Target: RlpA-like protein double-psi beta-barrel domain-containing protein from Sphaerobolus stellatus

Target sequence: MFIPTSVKKFSCVLLSVVYILLESVHSSPVASGEDRTLRRTNSVQKRERATWFVTGIGACGNFNVNSDFIIALSIPQYANGANCGKGVTITYNGVTAHATVADECPGCPEGAIDLTEGLFTFLAGSLSVGVIDVEWSFDE

Starting nanobody, numbered sequentially: QVQLVESGGGLVQAGGSLRLSCAASGFTSPIKQMAWYRQAPGKEREWVAAILFRNGTIKYADSVKGRFTISRDNAKNTVYLQMNSLKPEDTAVYYCYVVSDGRYWGQGTQVTVSA

In silico complex, binder last:
């Protein structure tokens, strides 16, 4: 669950009113074929912003605590709940974590994710970091 | 412009009651959730109660079940938290929270429960 207001975004709001994401994406230039086969090479190759939020009841309808490893997805990737409960793999600076989709982040641009406090701390070492650039993908 | 205006906080003796209100205005997208969170000194902000608008589901944190009631006035986009049988451990800043086209927080209202 991404909290777009001052508490969670207290760290992220200092960074985030302007979404200037430097996308470092490795994508095939031959994606010009634009069929779905071009997307199967890798699940996620570009770096995406990951922020953190205070959990509670997420859009998927379940209660989560801040130590759970769950994420909130942007509106398009939340897909009206279609991705609720799916696993994801997140990598930051060689540290890998597995998490579950549990919420929608209405303020996230497509590709960005919002992490529980415990998950963010596991990856980044401290909530005070505020925002990190991660690679992430759905499991399978 | 989106605004969340909280009211109803204050000082009360243990065993007493308070009713918090949060008036939400300026939303141009449908509200998806309204909730209350609280933060006690030295503790993390924690969820208290929520109404999920998609199906009207109401949920409470275990620590407040049976004592607190969340409700809303659909005509006014206002959410209430009736807090009964208050305990000193309920002392916190209470924040209104709304999900719509983003996540929005109120400025908080102080609730202090004296022994």
């Amino acid at each position: 669950m991404f909290i777009p207001t001052s508490v969670k975004k207290f760290s992220c709001v200092l960074l985030s009113v302007v979404y200037i994401l430097l996308e470092s994406v490795h994508s095939s230039p031959v994606a010009s074929g634009e069929d779905r086969t071009l997307r199967r090479t890798n699940s996620v190759q570009k770096r995406e912003r990951a922020t953190w939020f205070v959990t509670g009841i997420g859009a998927c309808g379940n209660f989560n605590v801040n130590s759970d490893f769950i994420i909130a997805l942007s509106i398009p990737q939340y897909a009206n709940g279609a991705n609720c409960g799916k696993g994801v793999t997140i990598t930051y600076n060689g540290v890998t974590a597995h998490a579950t989709v549990a919420d929608e982040c209405p303020g996230c641009p497509e590709g960005a994710i919002d992490l529980t406090e415990g998950l963010f701390t596991f990856l980044a070492g401290s909530l005070s970091v505020g925002v990190i650039d991660v690679e992430w993908s759905f499991d399978e | 412009q989106v605004q969340l205006v909280e009211s109803g906080g204050g000082l009360v003796q243990a065993g007493g009651s308070l009713r918090l209100s949060c008036a939400a205005s300026g939303f141009t997208s449908p509200i998806k959730q309204m909730a209350w969170y609280r933060q006690a000194p030295g503790k993390e902000r924690e969820w208290v109660a929520a109404i999920l608008f998609r199906n009207g589901t109401i949920k409470y944190a275990d620590s407040v079940k049976g004592r607190f009631t969340i409700s809303r006035d659909n005509a006014k986009n206002t959410v209430y938290l009736q807090m009964n049988s208050l305990k000193p451990e309920d002392t916190a800043v209470y924040y209104c929270y709304v999900v719509s086209d983003g996540r929005y927080w109120g400025q908080g209202t102080q609730v202090t429960v004296s022994a």

Both the structures and the binding outcomes described here were computed by models; none was measured.

## Mutant 1: Y97W

The edit replaced Y97, in the binder's CDR3, with a larger aromatic residue. Y97 had made no steady contact with the target. So here's the deal with the Y97W mutant: it was predicted to bind the target worse than the starting design, which remained the running best. No reliable placement of W97 was obtained. With no contact to lose at this position, the contacts did not explain the result.

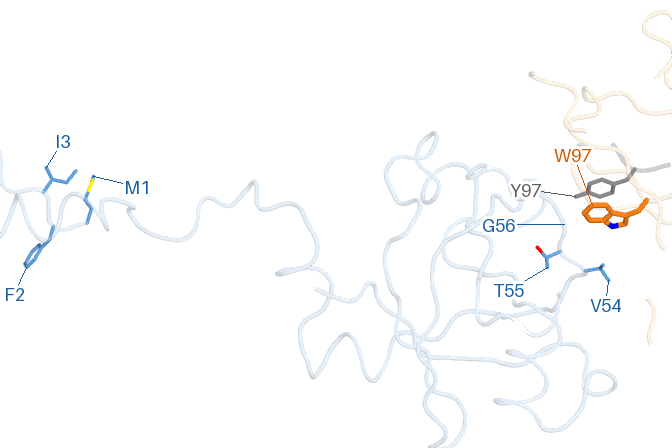
Close-up of Y97W near target residues M1, F2, I3, V54, T55 and G56, with the old side chain in gray, the new one in orange and the target's residues in blue. In every panel, a dashed line is a polar contact in that particular model; the text follows the consensus of the predictions, so the two can differ.

## Mutant 2: R103I

R103, also in CDR3, was the binder's most connected residue. It formed salt bridges with target D103 and D114, hydrogen-bonded to the backbone of target E104 and lay against C105. The edit put isoleucine there. R103I, within the binding region of the binder, was predicted to disfavor binding to the target, and it was not kept. The model did not settle on a trustworthy pose. A likely reason is that isoleucine, being uncharged, could not replace the salt bridges to the two acids.

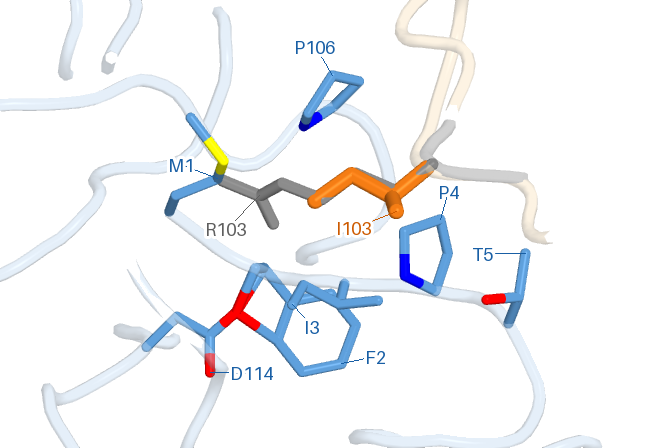
Close-up of R103I, laid onto the earlier design's pose, with target residues M1, F2, I3, P4, T5, P106 and D114.

## Mutant 3: R103S

The same arginine, with the same contacts to target D103, E104, C105 and D114, was next replaced by serine, which is small and polar. R103S on the target: probable impairment, by the model's estimate, and the running best stood. Again the new residue could not be placed with confidence. Serine is polar but carries no charge, so the loss of charge pairing probably mattered here too.

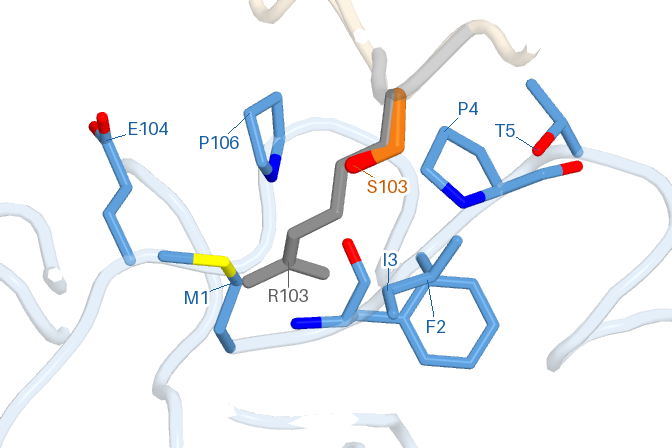
Close-up of R103S, laid onto the earlier design's pose, with target residues M1, F2, I3, P4, T5, E104 and P106.

## Mutant 4: N55D

N55 sits in CDR2 and had no steady contact with the target. The edit exchanged its neutral amide for a negatively charged acid. N55D, when placed in the running best, was predicted to shift binding to the target favorably, and it was carried forward. D55 made no steady contact either, though the predicted pose of the binder shifted. The contacts left the gain unexplained.

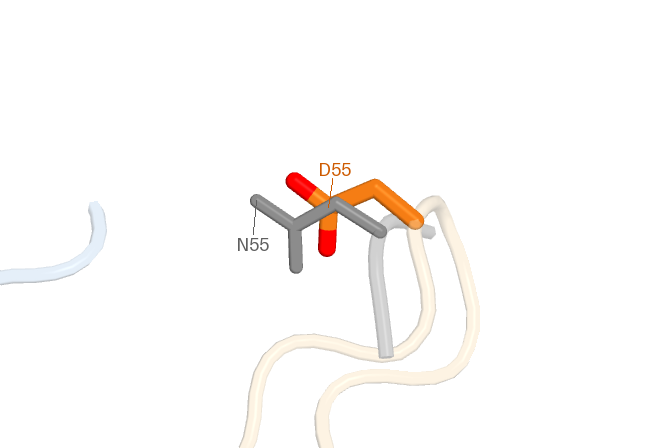
Close-up of N55D, where no target residue is close enough to be drawn.

## Mutant 5: K32Y

K32, in CDR1, had paired its positive charge with target E104. The edit substituted tyrosine, giving up that charge for an aromatic ring. The binder bearing K32Y was predicted to stick to the target far better than the running best, and it became the new one. Y32 lay against target P106, while the binder's R54 took up a salt bridge with E104; L52 lost its contact with I57. The ring probably suited the proline, with E104 still paired to a positive charge.

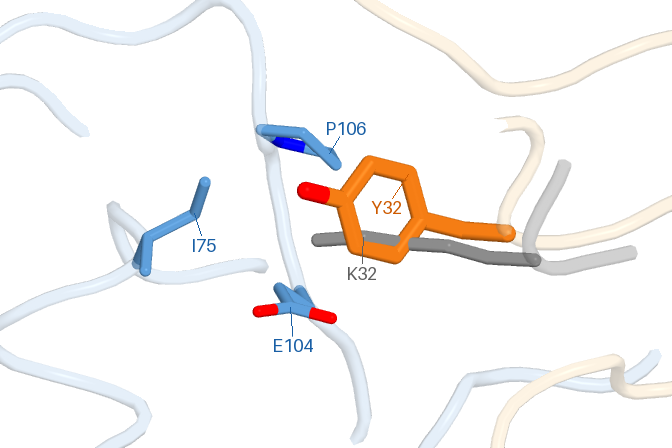
Close-up of K32Y with target residues I75, E104 and P106.

## Mutant 6: A50G/L52G/D101T

Three edits came together. In CDR2, A50 had touched target I57 lightly, and L52 had made loose contacts with I57, G58, A59 and G61. In CDR3, D101 had brushed G107. A50G/L52G/D101T was worth a look, because it was predicted to impair binding to the target severely. The running best was unchanged, and none of the three new residues had a dependable position. Removing two nonpolar side chains may have weakened the contact around I57, but the edits cannot be separated.

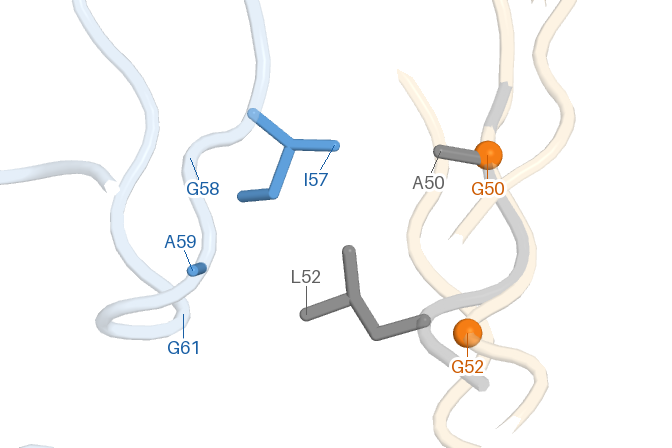
Close-up of A50G and L52G, laid onto the earlier design's pose, with target residues I57, G58, A59 and G61.

## Mutant 7: Q33R

Q33, in CDR1, had hydrogen-bonded to the backbone of target I57. The edit replaced this neutral side chain with a longer, positively charged one. So here's the deal with the Q33R mutant: it was predicted to bind the target better, and it was carried forward. R33 kept the hydrogen bond to the I57 backbone, rested against G58 and added a salt bridge with target D103. That extra charge pairing is the likely source of the gain.

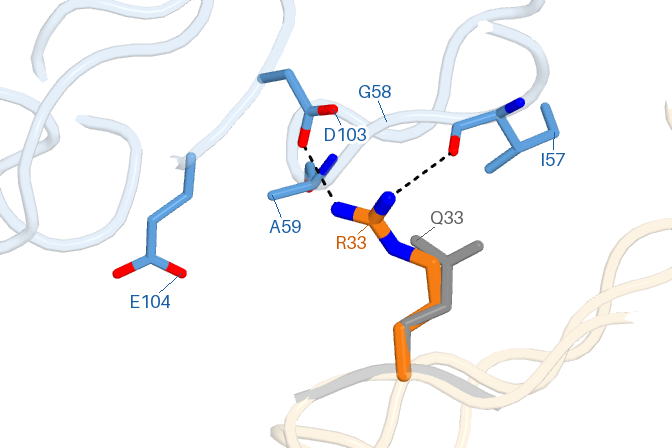
Close-up of Q33R, with the old binder laid onto the new pose, and target residues I57, G58, A59, D103 and E104.

## Mutant 8: Y32D/V99Y/S100V

This mutant changed one CDR1 residue and two CDR3 residues. Y32 and V99 had both lain against target P106, and S100 had lightly touched P106 and G107. Y32D/V99Y/S100V, within the binding region of the binder, was predicted to disfavor binding to the target strongly, and the edits were dropped. No firm contacts could be assigned to the new residues. Y32D put a negative charge near acidic E104, which may have contributed, but the share of each edit is unknown.

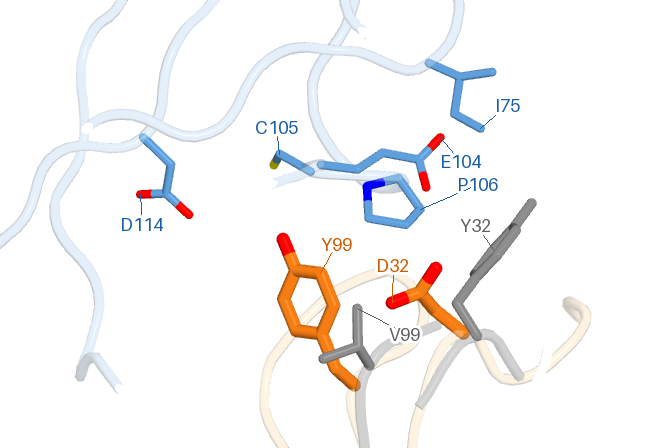
Close-up of Y32D and V99Y with target residues I75, E104, C105, P106 and D114.

## Mutant 9: S100A

S100 was edited alone, to alanine, which removed its hydroxyl group. The serine had made only slight contact with target P106 and G107. S100A on the target: probable wash, as modelled, so the running best was retained. A100 kept the same slight contacts, which suggests that the hydroxyl contributed little.

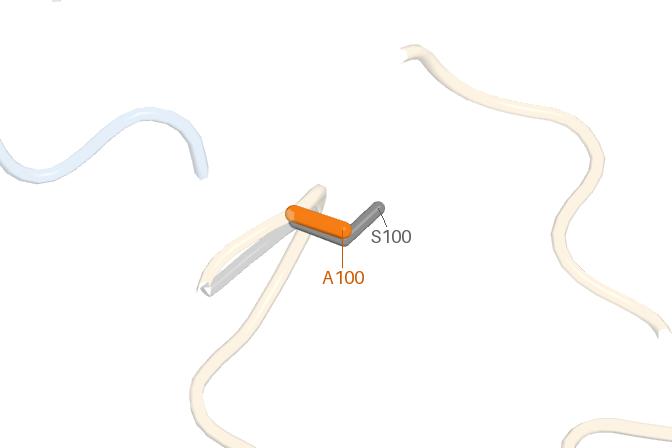
Close-up of S100A, where no target residue is close enough to be drawn.

## Mutant 10: R54K

R54, in CDR2, held the salt bridge with target E104 that had appeared with K32Y. The edit kept the positive charge but changed the arginine to lysine. R54K, when placed in the running best, was predicted to shift binding to the target unfavorably, and it was not adopted. K54 no longer paired with E104 and only grazed N80. Loss of the salt bridge is the likely reason.

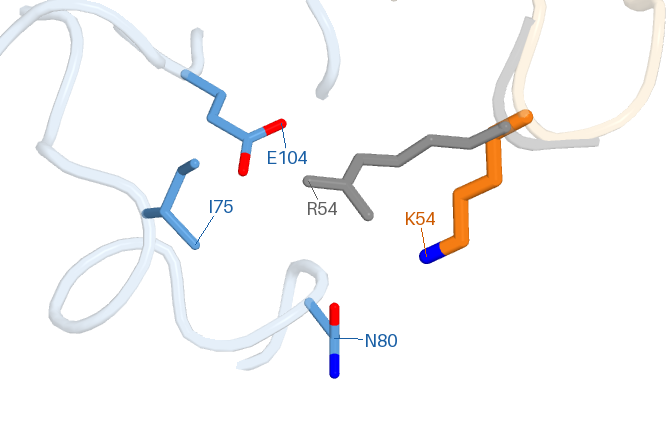
Close-up of R54K with target residues I75, N80 and E104.

## Mutant 11: G102T

G102, in CDR3 next to R103, had touched target G107 lightly. The edit gave this position a side chain. The binder bearing G102T was predicted to stick to the target worse than the running best, which stayed in place. T102 made no steady contact, and neighboring R103 lost its salt bridge with target D103. That lost charge pair probably accounted for at least part of the decline.

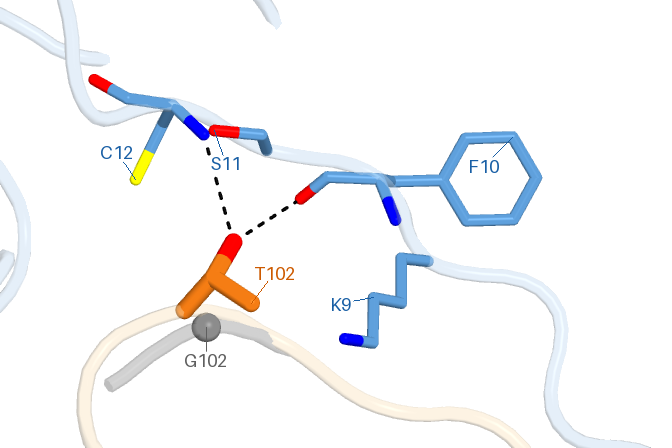
Close-up of G102T with target residues K9, F10, S11 and C12.

## Mutant 12: Y32L/R33V/R103K

Y32 had lain against target P106. R33 had reached the backbone of I57, G58 and the charge of D103. R103 had contacted F53, paired with D103 and D114, and hydrogen-bonded to the backbone of E104. All three were edited at once. Y32L/R33V/R103K was worth a look, because it was predicted to impair binding to the target greatly; the running best held. The new residues had no credible placement. R33V removed a positive charge near acidic D103, a plausible part of the loss, though the edits were not tested apart.

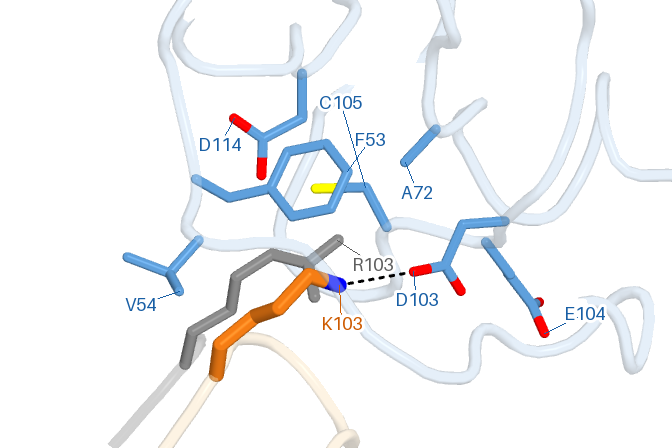
Close-up of R103K with target residues F53, V54, A72, D103, E104, C105 and D114.

## Mutant 13: L52F/F53M/V99L

L52, in CDR2, had lain against target I57, and V99, in CDR3, against P106; F53, in CDR2, had no steady contact. The three edits exchanged nonpolar residues for other nonpolar ones. So here's the deal with the L52F/F53M/V99L mutant: it was predicted to bind the target better, and all three edits were carried forward. F52 covered I57, G58 and A59, L99 stayed on P106, and M53 remained without steady contact. Y32 gained I75, while R103 lost its salt bridge with target D103. Broader nonpolar contact probably helped, but no single edit can be credited.

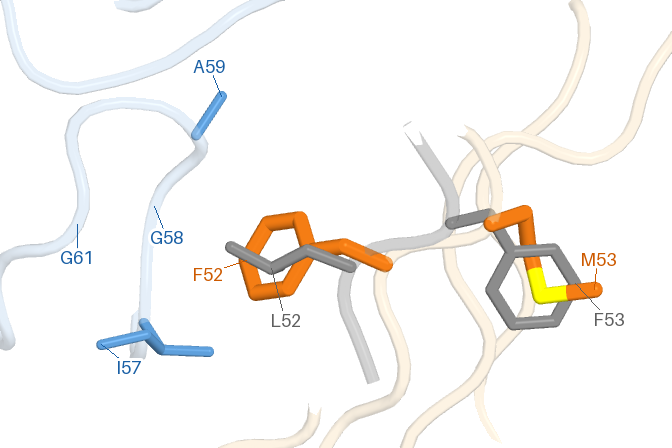
Close-up of L52F and F53M with target residues I57, G58, A59 and G61.

## Mutant 14: K59R

K59, in CDR2, had lain along target I57. The edit exchanged one positively charged side chain for another. K59R, within the binding region of the binder, was predicted to have a neutral influence on binding to the target, and K59 was kept. R59 preserved the I57 contact and added a hydrogen bond to the backbone of G61. The extra bond brought no predicted gain, and the contacts do not show why.

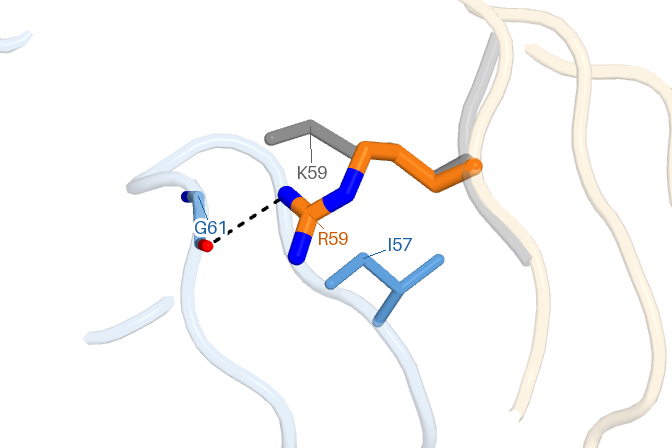
Close-up of K59R with target residues I57 and G61.

## Mutant 15: L99Y

L99, in CDR3, had rested on target P106. The edit replaced it with tyrosine, which is larger, aromatic and partly polar. L99Y on the target: probable impairment, and a large one in the model's estimate, so L99 stayed. Y99 still met P106, and also touched C105 and hydrogen-bonded to the backbone of E104, but Y32 lost its contact with I75. That loss may have contributed, though it hardly explains so large a drop.

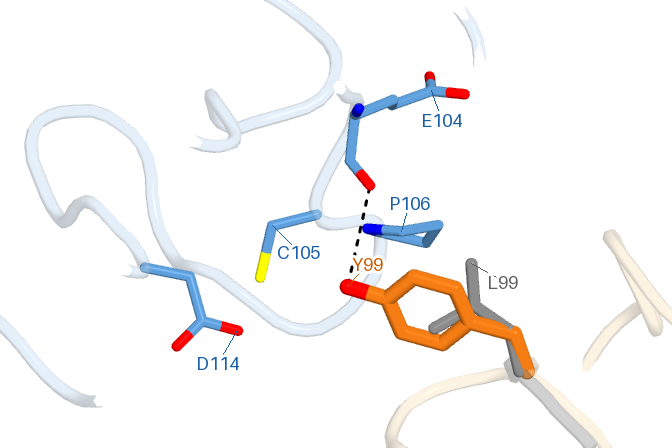
Close-up of L99Y with target residues E104, C105, P106 and D114.

## Mutant 16: D101W

D101, in CDR3, had made only a faint contact with target G107. The edit replaced this small acid with a large aromatic residue. D101W, when placed in the running best, was predicted to leave binding to the target where it was, and it was not carried forward. W101 lay against P106 and G107, and its backbone hydrogen-bonded to that of G107. Why these added contacts gave no advantage was not evident.

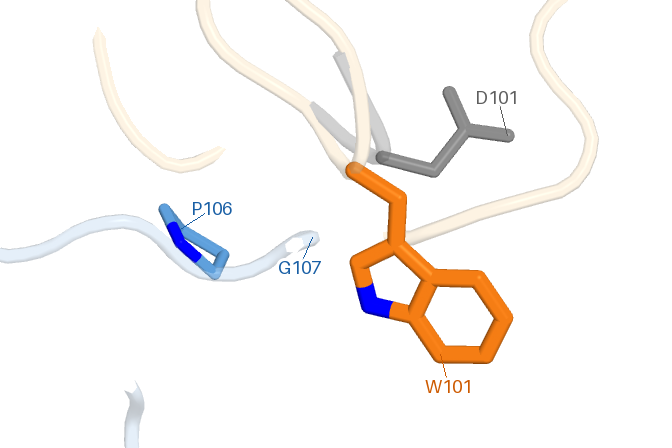
Close-up of D101W, with the old binder laid onto the new pose, and target residues P106 and G107.

## Mutant 17: R54K

R54K was tried again, now in the background carrying F52, M53 and L99. R54 was still paired with target E104. The binder bearing R54K was predicted to stick to the target as well as the running best, and R54 was retained. K54 gave up the salt bridge but formed a hydrogen bond to N80, a firmer contact than the earlier R54K mutant had made there. This bond may have offset the lost charge pair.

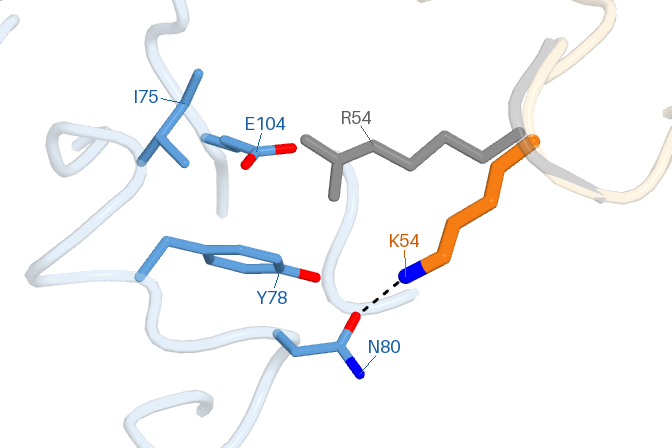
Close-up of R54K with target residues I75, Y78, N80 and E104.

## What this target wants from a binder

The overall best design was the one that entered the last trial, carrying K32Y, Q33R, L52F, F53M, N55D and V99L. It was predicted to bind far better than the starting nanobody.

Final nanobody: QVQLVESGGGLVQAGGSLRLSCAASGFTSPIYRMAWYRQAPGKEREWVAAIFMRDGTIKYADSVKGRFTISRDNAKNTVYLQMNSLKPEDTAVYYCYVLSDGRYWGQGTQVTVSA

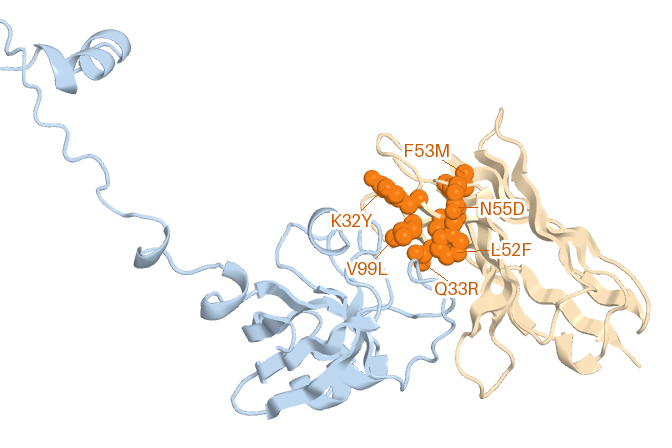
The whole final complex, with the target in pale blue, the binder in pale orange and the side chains that differ from the start as orange spheres.

The predictions favored positive charge facing the target's acids. R103 should stay: isoleucine and serine were both predicted to be worse, and lysine was tried only alongside other edits. Arginine at 33 answered D103 while holding the I57 backbone. At 54, arginine paired with E104; lysine was predicted to be worse in one background and equal in a later one, so arginine is the safer choice.

Around I57, I75 and P106, the predictions favored nonpolar or aromatic side chains. Tyrosine suited position 32. Phenylalanine at 52 and leucine at 99 arrived together with F53M, so their separate values are unknown. Tyrosine at 99 is best avoided, since it was predicted to be far worse on its own. Either lysine or arginine served at 59.

The predictions also advised leaving G102 and Y97 alone. Aspartate at 55 was favored without a visible reason. Positions 100 and 101 tolerated S100A and D101W without benefit. More contacts did not always mean better predicted binding.